Q: The target is the co-chaperonin GroES from an uncultured virus: MENIPITPLADRVLIQPIEAEESTYGNIVVPDMGKDRPDFGNVLAVGPGRYDNNGNLVPMRVEVGQKVIMPKYGANTVEIEGEEYVLASESEILGVVNQ

The starting nanobody, numbered sequentially along its chain, is: EVQLVESGGGLVQAGGSLRLSCAASGSVTGVVAMGWYRQAPGKQRVVVASITSRGTLRYSNSVKGRFTISRDNAKNTVYLQMNSLKPEDTAVYYCWLLLFRRGKYWGQGTQVTVSS

The predicted pose of the binder on its target:
Amino acid sequence: MENIPITPLADRVLIQPIEAEESTYGNIVVPDMGKDRPDFGNVLAVGPGRYDNNGNLVPMRVEVGQKVIMPKYGANTVEIEGEEYVLASESEILGVVNQ
Amino acid sequence: EVQLVESGGGLVQAGGSLRLSCAASGSVTGVVAMGWYRQAPGKQRVVVASITSRGTLRYSNSVKGRFTISRDNAKNTVYLQMNSLKPEDTAVYYCWLLLFRRGKYWGQGTQVTVSS
């Protein structure tokens, strides 16, 4: 319905964390591990990229729609309509999950 | 609720063309992006192409210049025009849809077989 309200600048990536169902696997409740962010997220938006020292655009390697592994620390959190999202530089993303 | 239906796959000779379609139905609101992955036998799913709600297009290097992704917003349908097909394009092609706050949905896949 509405567009994503944030346009990432430079090499930044907007990520929607993929929540486990309240730390549950199937019908077994996994103990709450506290306040750490989820390990994975879906990429909602990507910036245009960062320019290198020669003025060349370094293209983004991360793409909208990919599932990524997020860092435990360092990346900023943004709240959109009561839900938290991660805004991170591409270098802070640990990896892209292959199928 | 949300359903993705792919069509247009089949058997084609090398150098030929196919057009894949993927229609999204149900409560399709907040579309962030749609696209295609493919999976050859015994291999992982890999990116083929994507299009965002703002019209940004992305292609894997292996299909650039041969494949074209497009969409019809009124029908919530994404297309993949595949030209100059090669045997290495043989795979099951999966449509995907990313909805804001609702996550990612996959179609059932459609087989594309390119014979030499």

A: All structures and effects on binding here are computed predictions, not measurements.

Q: Could V32L, in CDR1, weaken the interaction with the target?

A: Yes, it is predicted to. Binder V32 rests against target I4 and L44, whereas the leucine variant has no reliable placement. Leucine is also hydrophobic, so its extra bulk may be the trouble.

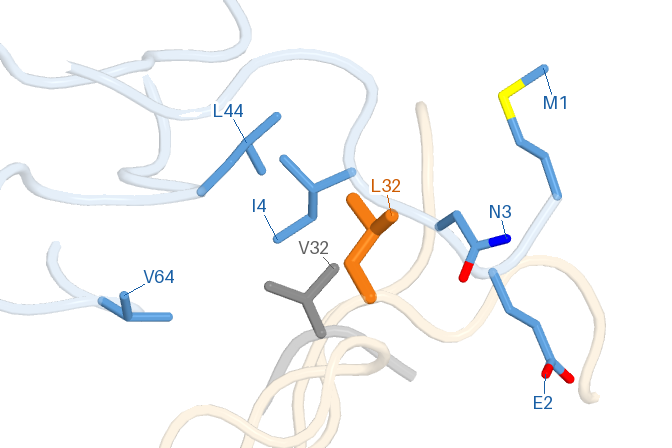
V32L near target I4 and L44, with the old side chain gray, the new one orange and target residues blue. In every panel, a dashed line is a polar contact in that particular model; a bond that most other predictions lack is treated as absent in the text.

Q: Is R101N, in CDR3, likely to gain or lose affinity?

A: It is predicted to lose affinity. The arginine forms a salt bridge with target E81, touches E83, and hydrogen-bonds to Y85 and the I80 backbone. With asparagine the binding arrangement is uncertain, perhaps because a short, neutral side chain serves this acidic patch poorly.

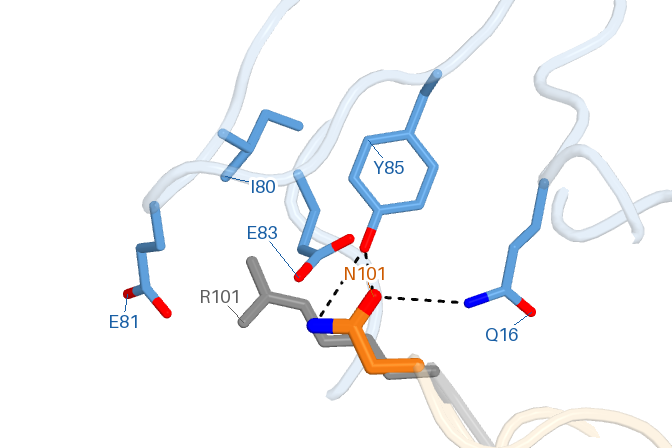
R101N with target I80, E81, E83 and Y85.

Q: Which binds more strongly, R58E in CDR2 or the current lead?

A: The lead, by prediction. Binder R58 lies against target E63, so glutamate would plausibly bring like charges together. The variant's position is too uncertain to confirm that.

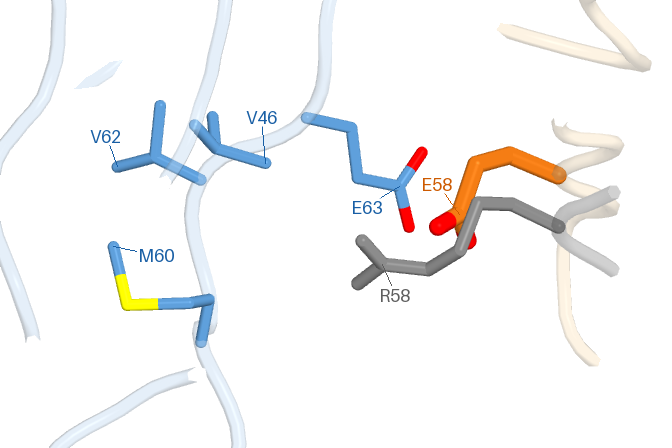
R58E with target V46 and E63.

Q: Can I order L98H, in CDR3, without worrying about losing binding?

A: No, predicted binding drops. The leucine contacts target N42, and the histidine variant does not settle convincingly. A rigid, polar ring may fit poorly here.

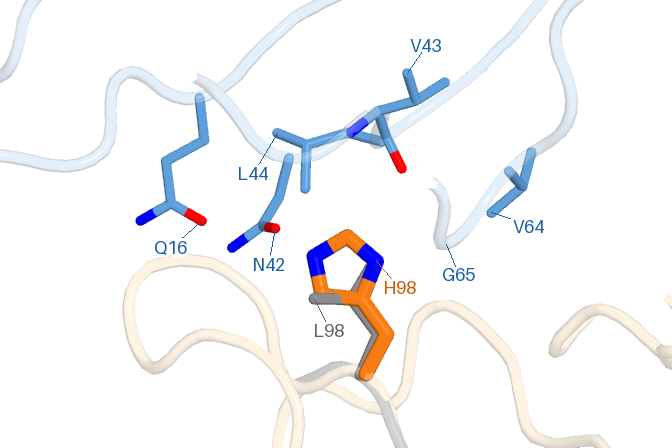
L98H, laid onto the earlier design's pose, with target N42 and L44.

Q: Could F100L, also in CDR3, weaken the interaction?

A: Unlikely; it is predicted to strengthen it. Phenylalanine touches target P5, L44 and Y85, while leucine keeps only L44. Binder Y37 also leaves target Q99, and binder R101 loses its salt bridge to E81. These losses don't explain the gain, though a smaller side chain may let the loop sit more comfortably. F100L becomes the current lead.

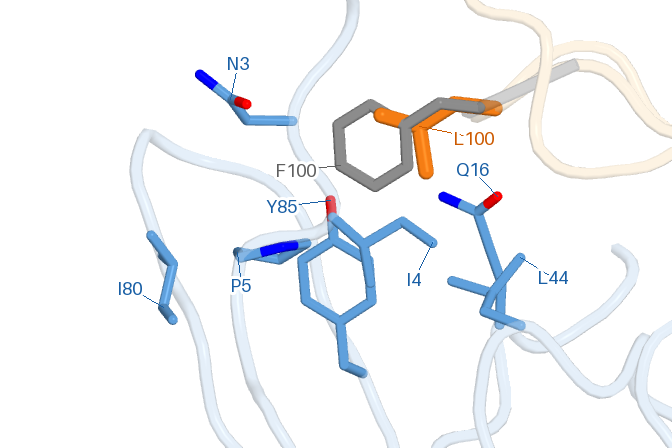
F100L with target P5, L44 and Y85.

Q: Does K104H, in CDR3, gain or lose affinity?

A: Likely neither; predicted affinity holds. Histidine keeps lysine's hydrogen bond to the target G65 backbone but drops the one to Q99. Binder Q44 also parts from target N98, and binder R101 from Y85, at no evident cost. The lead keeps its lysine.

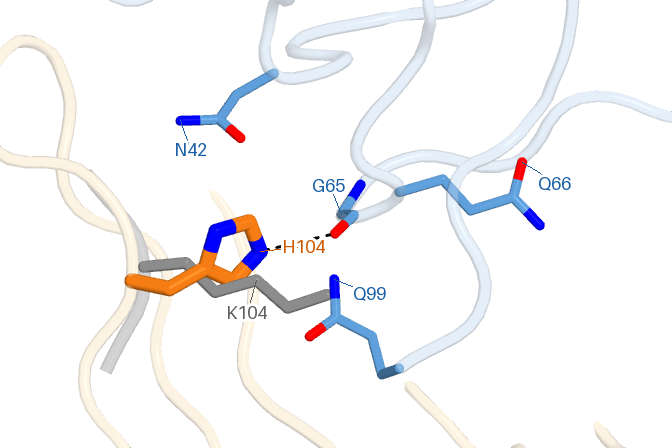
K104H with target G65 and Q99.

Q: How does L100R rank against the current lead?

A: The lead is predicted to bind more strongly. Arginine trades leucine's contact with target L44 for salt bridges to E2 and E81 and a hydrogen bond to Y85, which binder R101 loses. The added bonds don't account for a decline, but exposed salt bridges often contribute little, and a compact hydrophobic residue may be worth more.

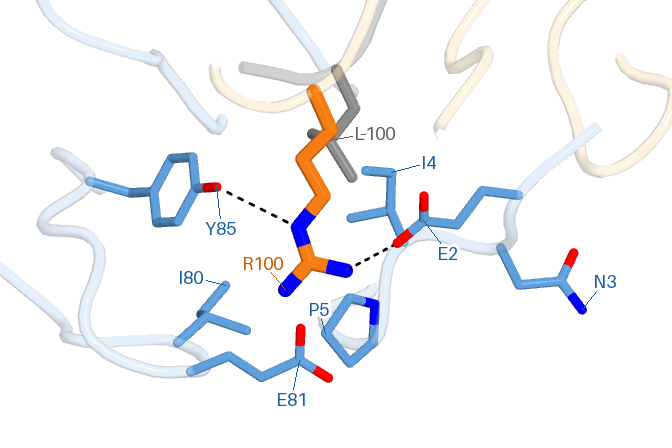
L100R with target E2, E81 and Y85.

Q: Can I order R101Y and expect to keep binding?

A: No, binding is expected to fall. In this lead, the arginine lies against target Q16 and E83. Tyrosine lies against E83 and Y85 and retains the hydrogen bonds to Q16 and Y85. Since asparagine also fared worse, positive charge near the target's glutamates probably matters.

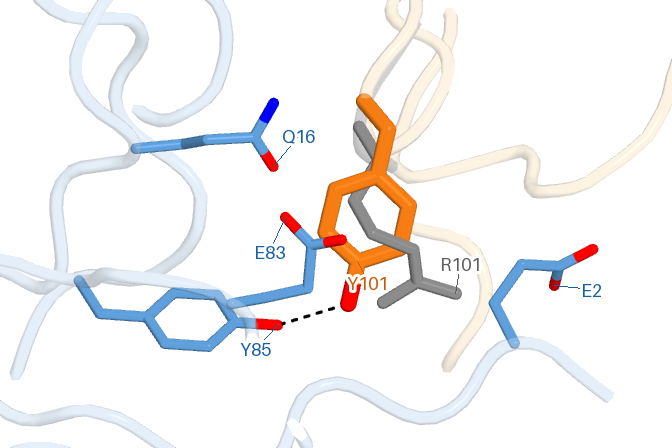
R101Y with target Q16, E83 and Y85.

Q: Could K104G weaken the interaction?

A: Yes, and the predicted loss is large. Glycine has no side chain to reach target G65 or Q99, and the complex becomes ill-defined. Histidine kept the G65 bond and held up, so losing that anchor, or loosening the loop, may be responsible.

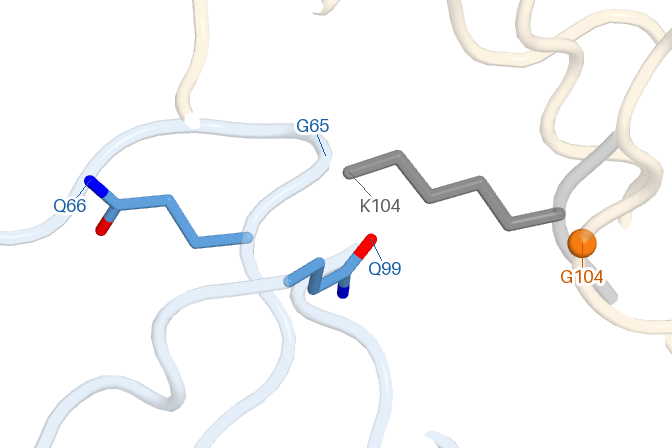
K104G with target G65 and Q99.

Q: Is G103E, next door, likely to gain or lose affinity?

A: It is predicted to lose a great deal. The glycine only grazes target N42, and the variant has no dependable docking position. Contacts say little here; the loop may need glycine's flexibility or lack room for glutamate.

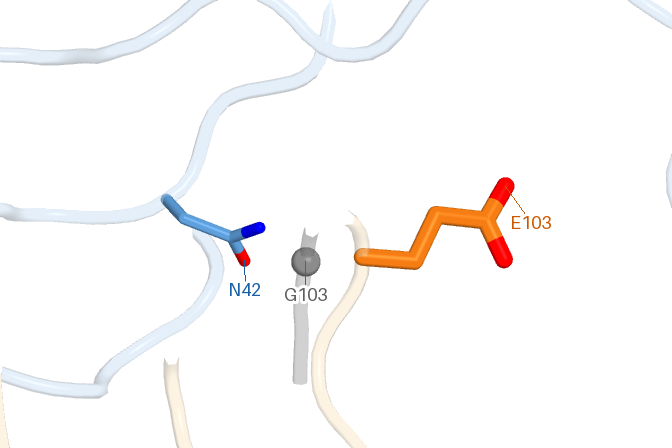
G103E with target N42.

Q: Which ranks higher, T52D in CDR2 or the current lead?

A: The variant appears stronger in the prediction. Aspartate keeps threonine's contact with target V64 and adds A45. Binder V47 and S50 now meet target E63 and V64, and binder V31 pairs backbones with target E2, while binder Q44 and R45 release the target's C-terminal tail. Aspartate gains no salt bridge, so the benefit may come from reseating the binder. The lead is now T52D/F100L.

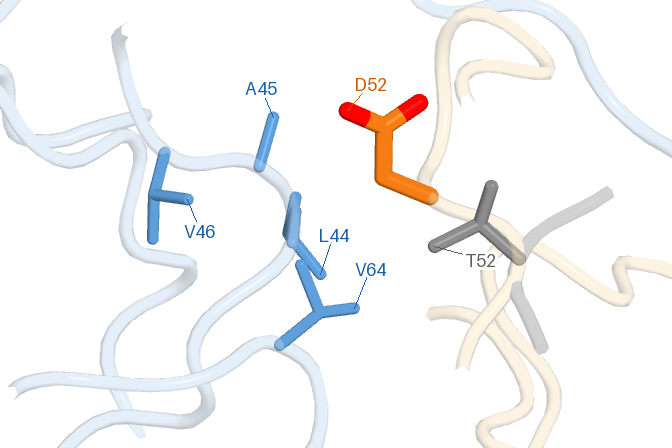
T52D with target A45 and V64.

Q: Can I order K104H on this lead without losing binding?

A: No, this time predicted binding drops. Histidine again keeps the hydrogen bond to target G65 and loses Q99, and it also gives up lysine's close fit against G65. Binder L100 gains target L44, but binder V47, S50 and I51 lose target E63, V64 and M1. Tolerance for histidine seems to depend on the rest of the interface, and lysine stays.

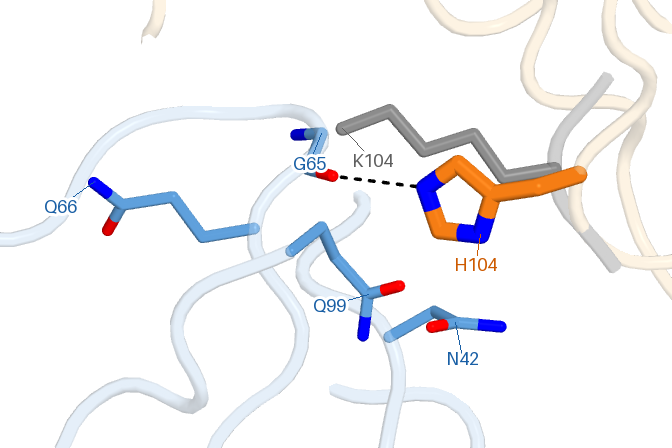
K104H with target G65, Q66 and Q99.

Q: Could V31N, in CDR1, weaken the interaction?

A: Yes, the prediction is weaker binding. The backbone bond to target E2 survives, and binder G30 adds another. However, binder S50, I51 and D52 lose target V64, M1 and A45, suggesting that valine helps position neighboring CDR2.

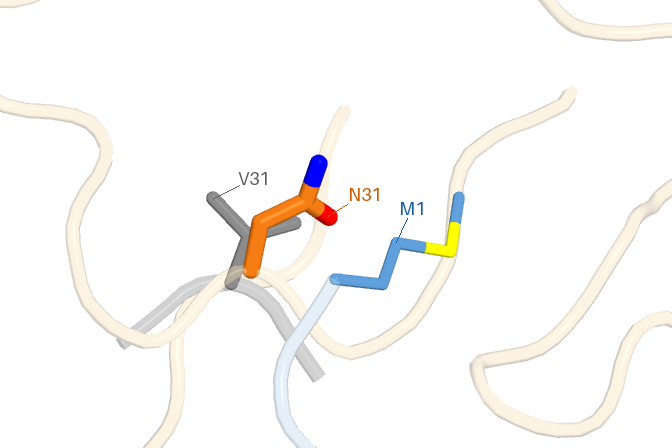
V31N with target M1.

Q: Would D52E gain or lose affinity?

A: It is expected to lose affinity. Glutamate keeps target V64 but not A45. Binder S53 loses its backbone pairing with target I4 and L44, despite new hydrogen bonds from S53 and R54 to the I4 backbone. The charge is unchanged, so the extra length probably displaces the loop.

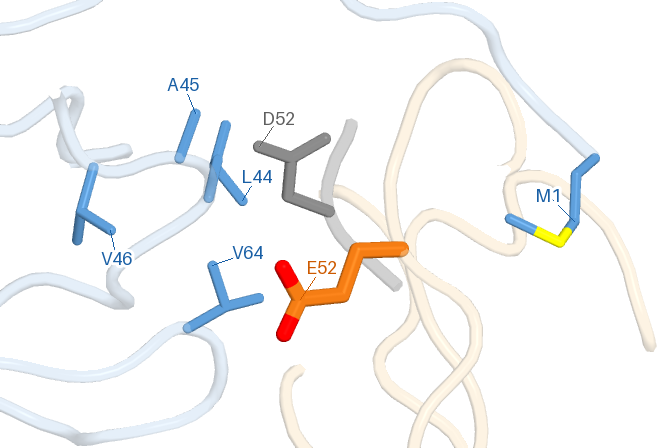
D52E with target A45 and V64.

Q: How does R54D, in CDR2, compare with the current lead?

A: The lead is predicted to be stronger. Arginine lies along target I6 and T7, while aspartate makes no lasting contact. Binder V47, S50 and I51 also disengage, although R45 and L100 gain contacts. Aspartate may be too short, or unwelcome on an acidic target.

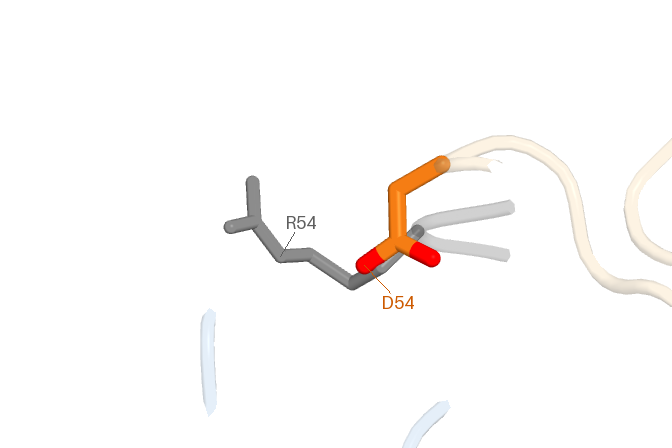
R54D, with the old binder laid onto the new pose and no target residue close enough to draw.

Q: Can I order S53Y, in CDR2, without worrying about binding?

A: Yes, predicted binding improves. Serine touches target I4 and L44 and pairs with their backbones. Tyrosine gives up that pairing but covers I4, L14, L44 and A45 and hydrogen-bonds to the I6 backbone. Binder R54 gains a bond to the target V46 backbone and binder Q44 regains target N98, while D52 loses its contacts. The ring plausibly fills a hydrophobic patch that serine leaves open, and the mutation is kept.

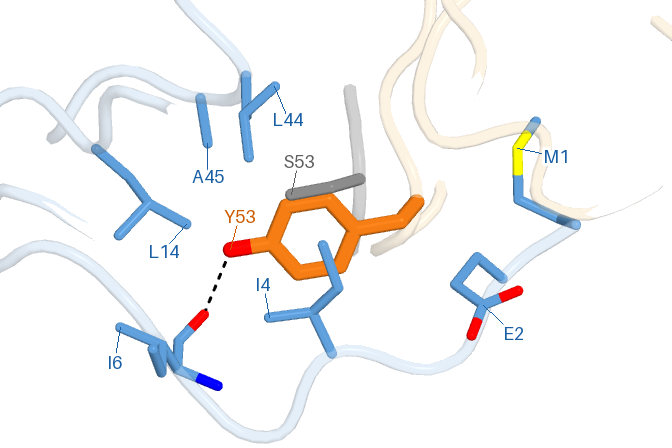
S53Y with target I4, I6, L14, L44 and A45.

Q: Which design is best overall?

A: T52D/S53Y/F100L ranks far above the start in predicted binding, with moderate confidence in its modelled interface. Its sequence is: EVQLVESGGGLVQAGGSLRLSCAASGSVTGVVAMGWYRQAPGKQRVVVASIDYRGTLRYSNSVKGRFTISRDNAKNTVYLQMNSLKPEDTAVYYCWLLLLRRGKYWGQGTQVTVSS

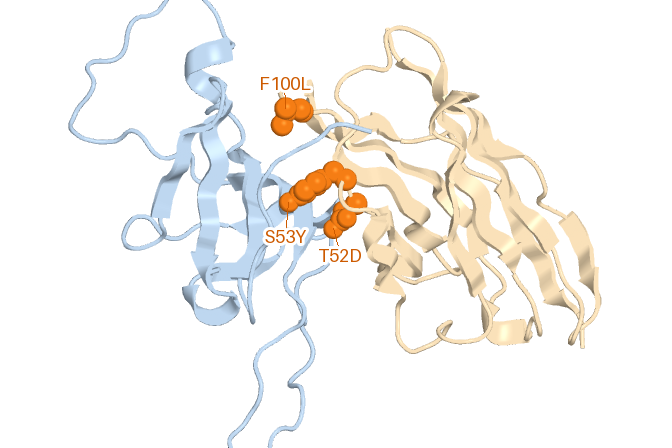
The final complex, with the target pale blue, the binder pale orange and the changed side chains as orange spheres.

Q: What does this target want from a binder?

A: The predictions favor hydrophobic cover for target I4, L14, L44 and A45, supplied by binder Y53 with V32 and L98 alongside. They favor long, positive side chains around that patch: binder R58 at target E63, R101 at E83, R54 at the V46 backbone, and K104 at the G65 backbone and Q99. They also prefer valine at binder position 31, leucine at 100, glycine at 103 and aspartate at 52, whose role may be indirect.

Avoid acidic residues at binder positions 54, 58 and 103, extra length at 32 and 52, the polar replacements tried at 31, 98 and 100, and removing the positive charge at 101 or the side chain at 104. Extra contacts alone do not guarantee better predicted binding.